The binder covered a mostly helical face of the minor tail protein, where acidic side chains lay among exposed aromatic rings and a few loops formed the rim. It was an antibody Fv, with heavy and light chain residues marked H: and L: and numbered sequentially along each chain. Target residues carry no prefix. Every structure and binding effect here was computed, and none was measured.

Target: MITDITDQLSLPKLTDTPTPLEMAKIVLDWAEKHPGHHDQNSWGSRGDTDCGTTMCIAGTACVVDPNTEVRWFSLSMHNMVKVRGARTTTAIEIRAADLLGLDEEQAAHLFFDTNNKEALDFLRWHIAALESAADELTAKVQY

Starting design: VH: DVQLQESGPSLVKPSQTLSLTCSVTGDSISIGRWSWIRKFPGNRLEYMGFVRFDGVTYYNPSLKSRISITRDTSKNQYYLDLNSVTTEDTATYYCANRGLKYWGQGTLVTVSA VL: DIVLTQSPATLSVTPGNSVSLSCRASQSVGISIHWYQQKSHESPRLLIKYASMLESGIPSRFSGSGSGTDFTLSINSVETEDFGMYFCQQLRTRPSTFGGGTKLEIK

The predicted pose of the binder on its target:
Amino acid sequence: MITDITDQLSLPKLTDTPTPLEMAKIVLDWAEKHPGHHDQNSWGSRGDTDCGTTMCIAGTACVVDPNTEVRWFSLSMHNMVKVRGARTTTAIEIRAADLLGLDEEQAAHLFFDTNNKEALDFLRWHIAALESAADELTAKVQY
Amino acid sequence: DVQLQESGPSLVKPSQTLSLTCSVTGDSISIGRWSWIRKFPGNRLEYMGFVRFDGVTYYNPSLKSRISITRDTSKNQYYLDLNSVTTEDTATYYCANRGLKYWGQGTLVTVSA
Amino acid sequence: DIVLTQSPATLSVTPGNSVSLSCRASQSVGISIHWYQQKSHESPRLLIKYASMLESGIPSRFSGSGSGTDFTLSINSVETEDFGMYFCQQLRTRPSTFGGGTKLEIK
């Protein structure tokens, strides 16, 4: 069991599940600052050292969330995760979609249709959309 | 750099199986998801389905009992099989990937007696 | 299945002028609309994702807008290479469906 994967990936340690907007910003910031760890070609792959460990956007969202437990087959991230309080496991793409505030097709696009650069472009676009929605809500409840 | 190319027969008889191959270069079909789309005479496009890197498939319900999409990662190819064809299956067939960013050139398949 | 109705069926334009192409969905698809261009004897070319996200390599004269049921593809200052068919596609509800197309032709 890896207890320091967040340290290996230079990810923040969180105390609770962030909002979708917060999660998207965390993952984008990580990928921009640590391009050597970002790889959309697998959920996650561990090396013997920090320099061999890589993860996709979906895998990273699941790892950084303190209420999601990722599992490993040897050095490869398992495609199912355990969510705190759930009776059964959930597919990484389903959990990551929820964490990032993506619908099913948006998530499939980000996780399966993009290379590294395209994933970051989509994530930036998605963050802008989430910020727009947040700004509209704030305007409606101001008083 | 990513190229997809359809191959297979241009003429198929009714009741037979239409079988097409998509050959992929510049990308690996061991990742992502890989689609088939067809365009009927009169410019109507239909999304047929995909195969995902881990073998998960999706098929348009209008085709579910007749369609099969498979892959051979060692050849970097994926395939369309459409059973029990009729003249209504005459169309240009495209393979495509990456959210339909990369398309093959298309292959016209005519179903005729 | 969600029906996408594109209008007009044919749009004639003089190069240099701007145009807007309509795509209307039979029920809400949120922002899950892609736009494609297809010229004669060519494969479709992805232009716009998710109503408004311009695909890499597509000229900035193309833009998209809309949400819910009404969507627009706009071409600012049409160029001669822009003539051809334009299709919208919804990806919100399976099966994914396409519109019937708008033919953009020289006036």

The first design was L:S52W + L:M53I + L:R92L. L:Ser52 had grazed Trp125, L:Met53 had rested against Asp121, Phe122 and Trp125, and L:Arg92 had formed a salt bridge with Asp103. Predicted affinity fell sharply from that of the start, the initial running best. No reliable pose emerged, so the lost charge pair and the reshaping beside Trp125 both remained suspects.

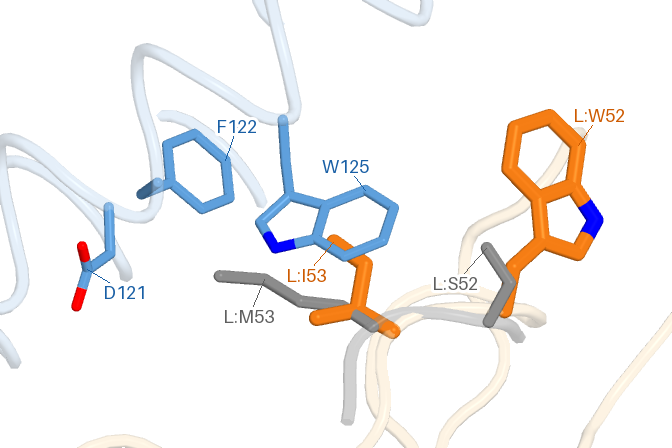
L:M53I and L:S52W near Asp121, Phe122 and Trp125, with old side chains in gray, new ones in orange and target residues in blue. These views use one predicted model apiece and draw its polar contacts as dashes; the discussion ignores those that don't recur across predictions.

Next came H:R52Y + H:F53Y + H:G99F. H:Arg52 had paired with Glu93 and leaned on Phe112, H:Phe53 had met Trp43 and Phe112, and the backbone of H:Gly99 had hydrogen-bonded to Asp113. My guess from the modelling is that these greatly weakened binding. The binder could not be placed with confidence; perhaps a ring was too bulky for the glycine's spot, or Glu93 missed its partner.

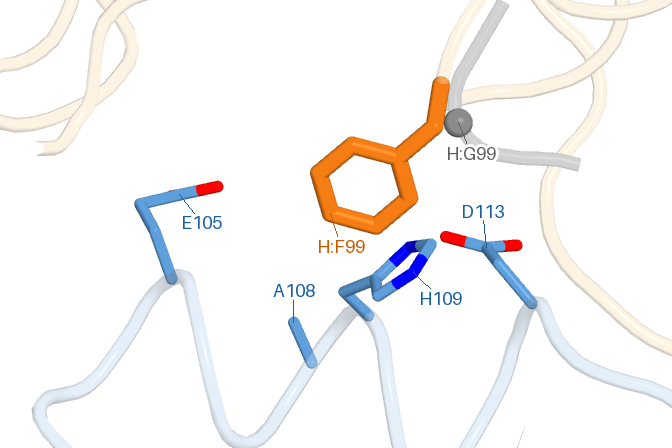
H:G99F beside Glu105, Ala108, His109 and Asp113.

H:F53A + H:R98L + L:S32V replaced the ring against Trp43 and Phe112, an arginine that touched Asp113 and paired with Glu118, and a serine just reaching Asp103. This probably left the binder holding far less tightly, by prediction. The pose was again uncertain, though less aromatic surface and less positive charge could both have hurt.

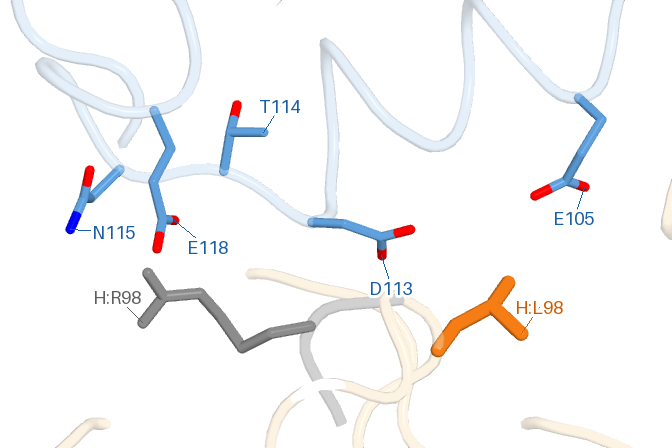
H:R98L, laid onto the earlier design's pose, near Glu105, Asp113 and Glu118.

H:I31T + L:R92K changed the isoleucine against Asn41 and the arginine paired with Asp103. For this variant, predicted affinity improved, making it the running best. H:Thr31 still met Asn41, and L:Lys92 kept the salt bridge. A small polar side chain may have suited the asparagine better, but the similar contacts offered little explanation.

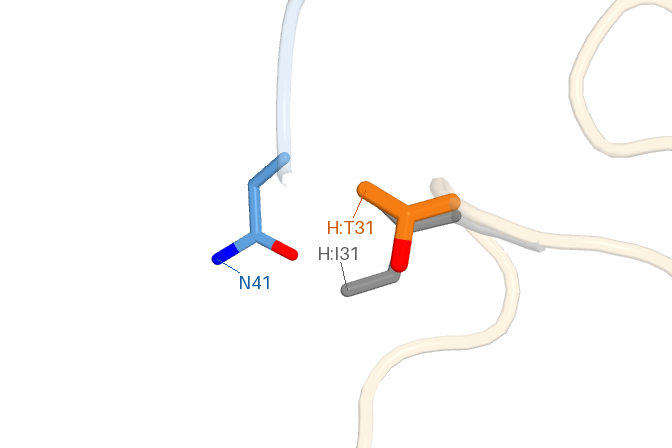
H:I31T next to Asn41.

H:G32R + H:G99Q + L:L91F enlarged residues in light contact with the target: H:Gly32 with Phe112, H:Gly99 with His109 and Asp113, and L:Leu91 with Glu105. My reading of the prediction is that binding became much weaker. H:Arg32 hydrogen-bonded to Asn41 and the Thr114 backbone, H:Gln99 to the Asp113 backbone, and L:Phe91 lay against Glu105. However, H:Thr31 left Asn41 and H:Arg52 left Phe112, suggesting that the added bulk disturbed the existing fit.

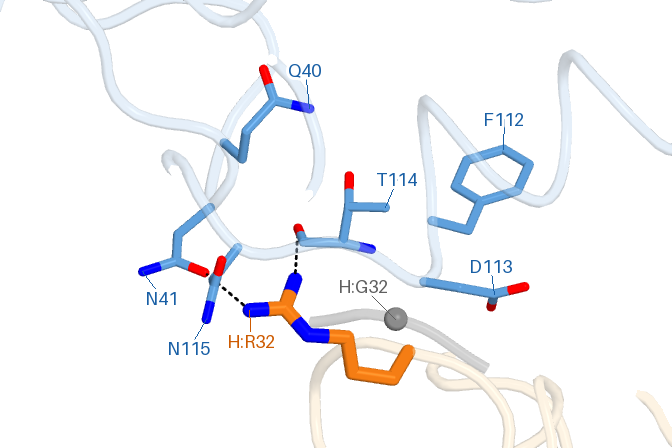
H:G32R among Asn41, Phe112, Asp113 and Thr114.

H:G99A + L:Y50R altered the same glycine and a tyrosine nestled among Gln106, His109, Phe122 and Trp125. The binder was expected to grip far less tightly. L:Arg50 paired with Glu105 and H:Ala99 skimmed Asp113, but the pose moved, breaking the salt bridges from H:Arg33 to Glu105 and H:Lys101 to Glu118. The new charge pair was likely a poor trade for a well-seated ring.

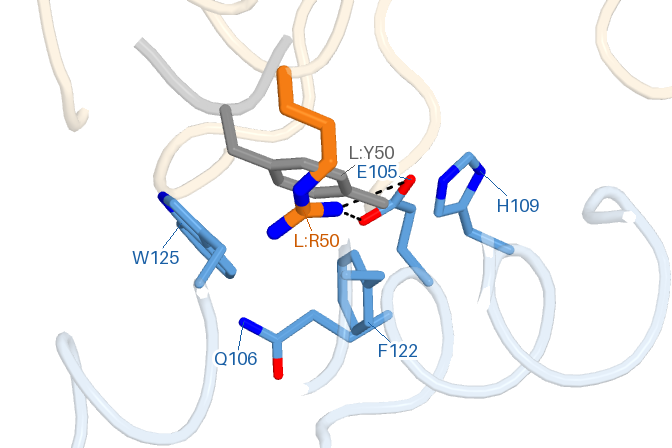
L:Y50R with Glu105, Gln106, His109, Phe122 and Trp125.

In H:W34H + L:I31L + L:T93K, only L:Ile31 had had a steady contact, with Trp125. Computed affinity rose, and all three substitutions entered the running best. L:Leu31 stayed on Trp125, while H:His34 and L:Lys93 made no lasting contact. Elsewhere, L:Arg94 gained a salt bridge to Glu104 and H:Arg98 lost its bridge to Glu118. The benefit may have been indirect, through loop positioning or extra positive charge near an acidic surface.

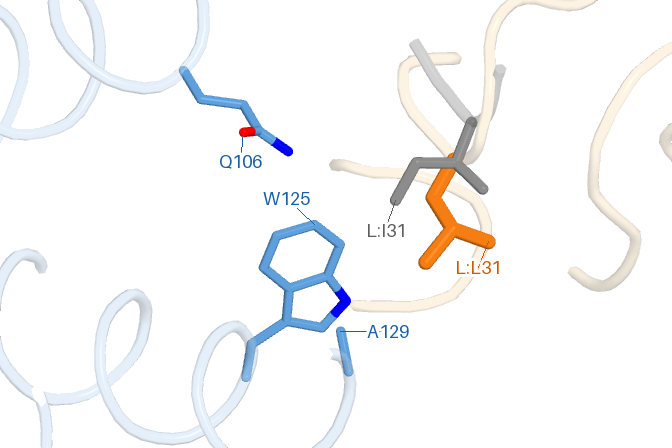
L:I31L near Gln106, Trp125 and Ala129.

H:R33A + H:R98S shortened two arginines. H:Arg33 had bridged Glu105 and Asp113 while lying against Ala108 and Phe112, whereas H:Arg98 by now only brushed Phe112 and Asp113. I take the prediction to mean a severe loss of binding. There was no trustworthy pose, but the extensive contacts of H:Arg33 made it the likelier cause.

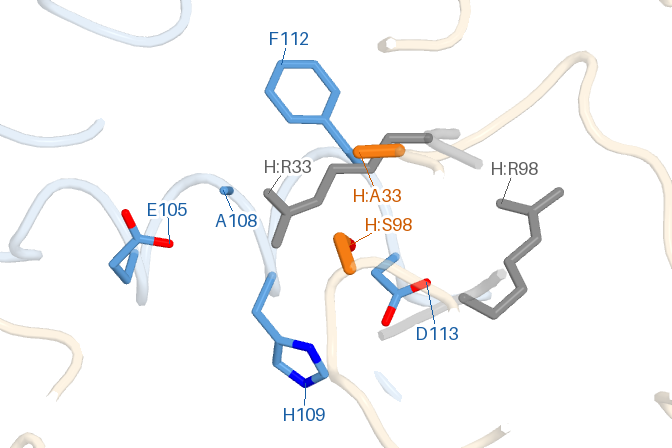
H:R33A and H:R98S facing Glu105, Phe112 and Asp113.

L:L31I + L:L91G restored the isoleucine at Trp125 and removed the leucine side chain resting on Glu105. In the model, this probably left the binder attached less tightly. L:Ile31 still met Trp125, but L:Gly91 hardly reached Glu105. Glycine may have left a gap or loosened the loop, although the reversion could also have contributed.

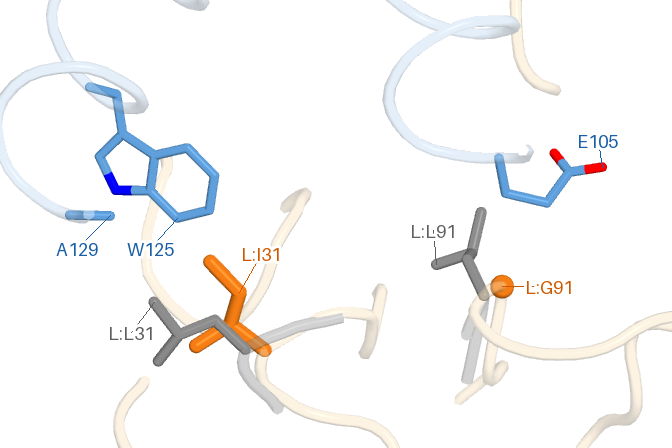
L:L31I and L:L91G with Glu105, Trp125 and Ala129.

H:T31N + L:L31M exchanged the threonine, now hydrogen-bonded to Asn41, and the leucine on Trp125. Predicted affinity held about steady, and the running best stayed. H:Asn31 touched Asn41 without the hydrogen bond, and L:Met31 covered Trp125. Both positions seemed to tolerate chemically similar replacements.

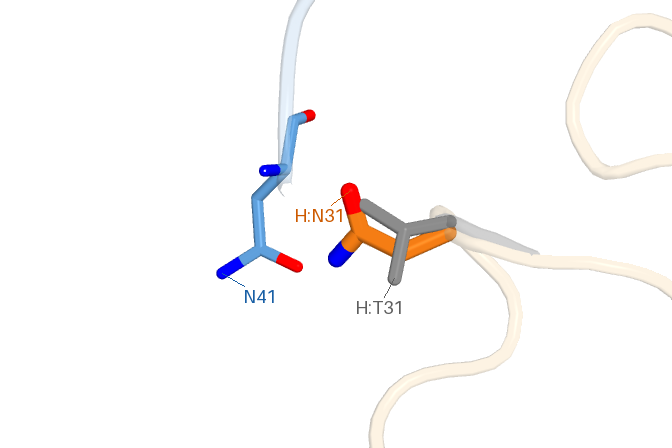
H:T31N beside Asn41.

L:S32D + L:Y50P + L:R94Q changed the serine near Asp103, the tyrosine among the target's rings, and the arginine bridging Glu104 and Glu105. My guess, going by the computation, is that binding weakened drastically. L:Asp32 put a negative charge beside Asp103, L:Pro50 had no stable contact, and L:Gln94 only grazed Glu104. L:Leu31 also slipped off Trp125. Repulsion, lost packing and lost salt bridges were all plausible causes.

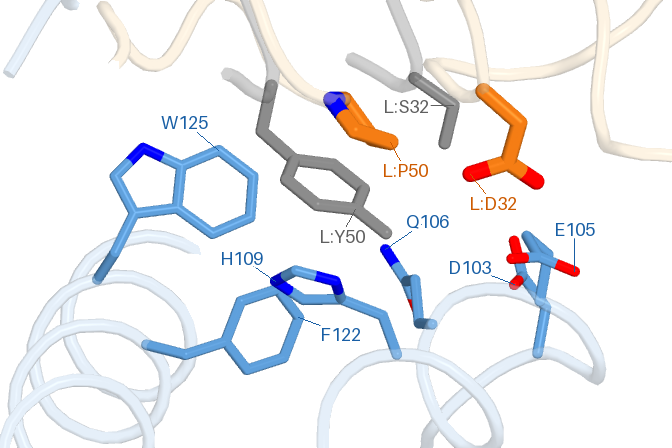
L:Y50P and L:S32D near Asp103, His109, Phe122 and Trp125.

L:Y50R + L:K92Q replaced that tyrosine again, along with the lysine paired to Asp103. The predicted hold on the target was far weaker. L:Arg50 took over Asp103 and touched Gln106 and Trp125, but missed His109 and Phe122. L:Gln92 scarcely reached Asp103, and L:Leu31 left Trp125. Once more, arginine seemed unable to stand in for the ring.

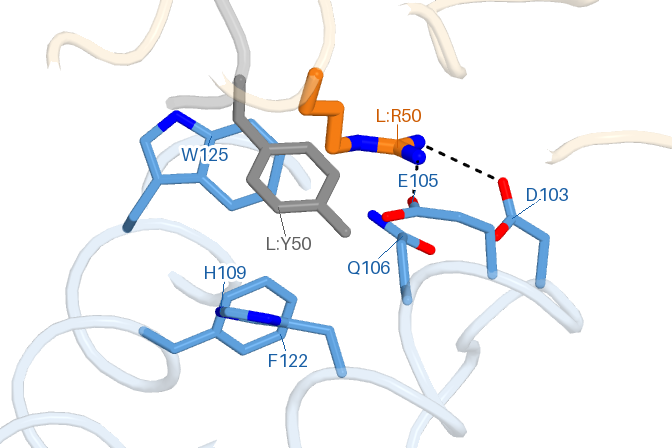
L:Y50R among Asp103, Gln106, His109, Phe122 and Trp125.

H:R33G + L:R94H replaced the arginine spanning Glu105 and Asp113 and the one spanning Glu104 and Glu105. For this variant, computed affinity dropped steeply. No dependable pose was found. Glycine has no side chain and histidine is mostly neutral, so this acidic cluster presumably went without its partners.

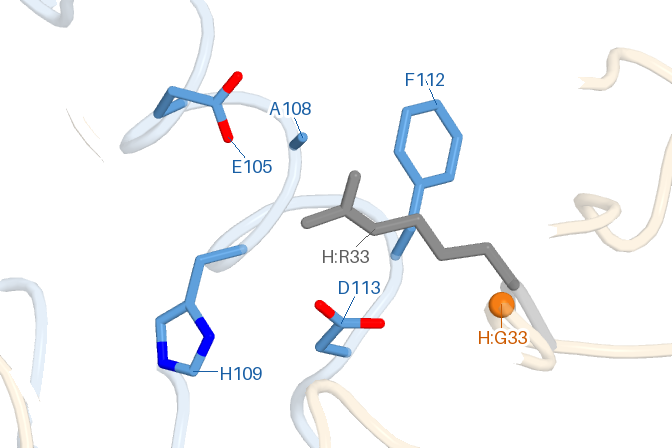
H:R33G opposite Glu105, Ala108, Phe112 and Asp113.

H:R52S + H:F53L + L:S32T changed the arginine on Glu93 and Phe112, the phenylalanine on Phe112, and the serine near Asp103. My reading is that predicted binding weakened. H:Ser52 lost steady contact, H:Leu53 stayed on Phe112, and L:Thr32 brushed Asp103 and Glu105. New backbone hydrogen bonds formed at Phe112 and Asp113, but apparently could not offset the lost salt bridges from H:Arg52 to Glu93 and L:Arg94 to Glu105.

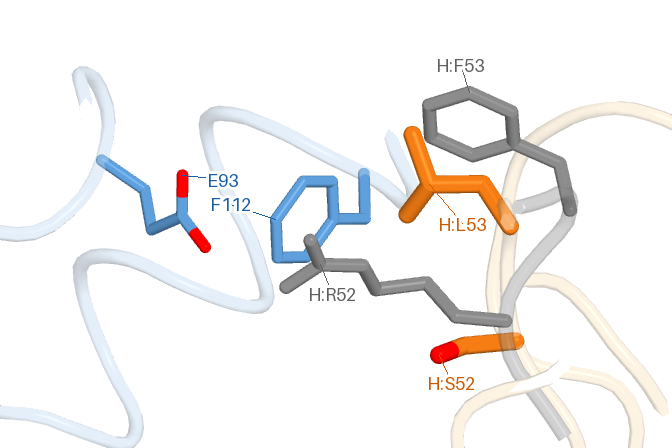
H:F53L and H:R52S with Glu93 and Phe112.

L:S52N + L:L91V swapped the serine grazing Trp125 and the leucine against Glu105. This probably left the binder holding more tightly, as modelled, and it became the running best. L:Asn52 hydrogen-bonded to Trp125, while L:Val91 only skimmed Glu105. The longer polar side chain reaching the tryptophan was an appealing explanation, though neither substitution was tried alone.

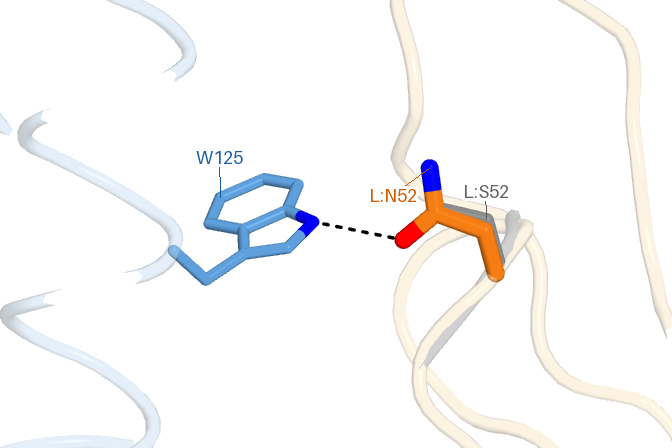
L:S52N next to Trp125.

H:G99R + L:V91F enlarged the glycine just touching Asp113 and the valine just touching Glu105. Predicted affinity declined heavily. H:Arg99 paired with Glu105 and pressed on His109, and L:Phe91 added little contact. Meanwhile, L:Lys49 lost its hydrogen bond to His109 and L:Tyr50 lost Gln106. Crowding may have pushed these light chain residues off the helix.

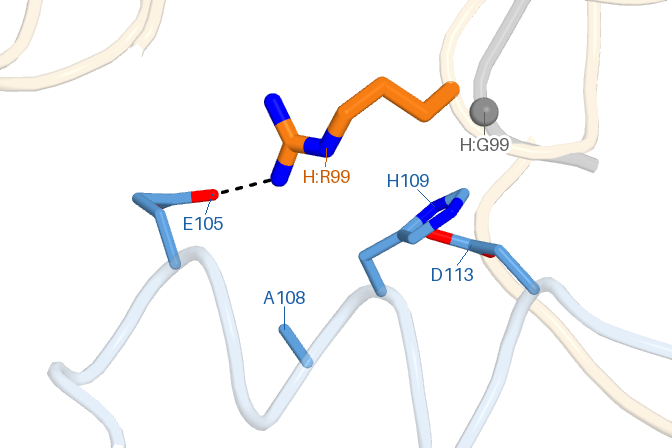
H:G99R near Glu105, Ala108, His109 and Asp113.

L:S32R + L:R94I replaced the serine near Asp103 and the arginine bridging Glu104 and Glu105. I take the model to indicate much weaker binding. L:Arg32 paired with Asp103, but L:Lys92 lost that same partner, and L:Ile94 made no steady contact. In effect, one salt bridge seemed to displace another while the glutamates lost theirs.

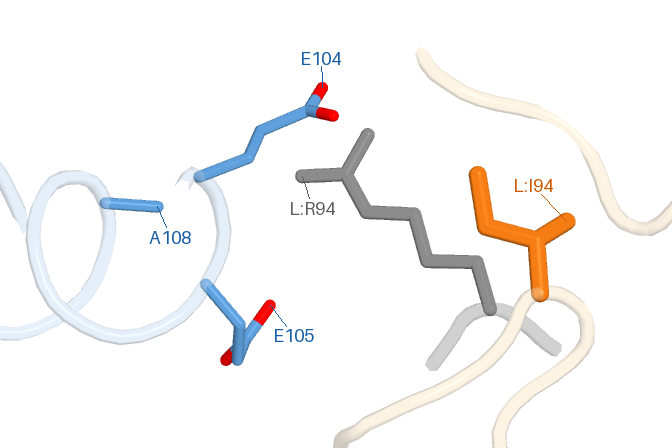
L:R94I beside Glu104, Glu105 and Ala108.

The best design overall carried H:I31T + H:W34H + L:I31L + L:S52N + L:L91V + L:R92K + L:T93K. It had a confidently modelled interface and was predicted to bind far better than the start.

Final design: VH: DVQLQESGPSLVKPSQTLSLTCSVTGDSISTGRHSWIRKFPGNRLEYMGFVRFDGVTYYNPSLKSRISITRDTSKNQYYLDLNSVTTEDTATYYCANRGLKYWGQGTLVTVSA VL: DIVLTQSPATLSVTPGNSVSLSCRASQSVGLSIHWYQQKSHESPRLLIKYANMLESGIPSRFSGSGSGTDFTLSINSVETEDFGMYFCQQVKKRPSTFGGGTKLEIK

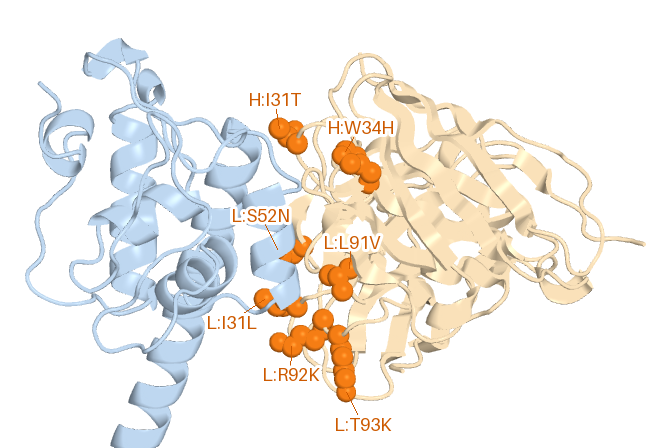
The whole final complex, with the target in pale blue, the binder in pale orange and side chains that differ from the start as orange spheres.

Substitutions always came in groups, so the lessons for single positions remain inferences. The predictions favored long, positive side chains facing the target's acids: H:Arg33 at Glu105 and Asp113, L:Arg94 at Glu104 and Glu105, H:Arg52 at Glu93, and lysine or arginine at L:92 for Asp103. H:Lys101 also paired with Glu118, though it was never varied.

Around the target's rings, they favored L:Tyr50 among His109, Phe122 and Trp125, flanked by L:Lys49 on His109 and L:Met53 on Phe122 and Trp125. Trp125 also suited leucine or methionine at L:31 and a hydrogen-bonding asparagine at L:52. Phe112 was covered by H:Phe53, and Asn41 accepted a small polar residue at H:31.

The predictions argued against any side chain at H:Gly99, phenylalanine or glycine at L:91, and a negative charge beside Asp103. Above all, they disfavored adding a salt bridge at the cost of contacts already in place.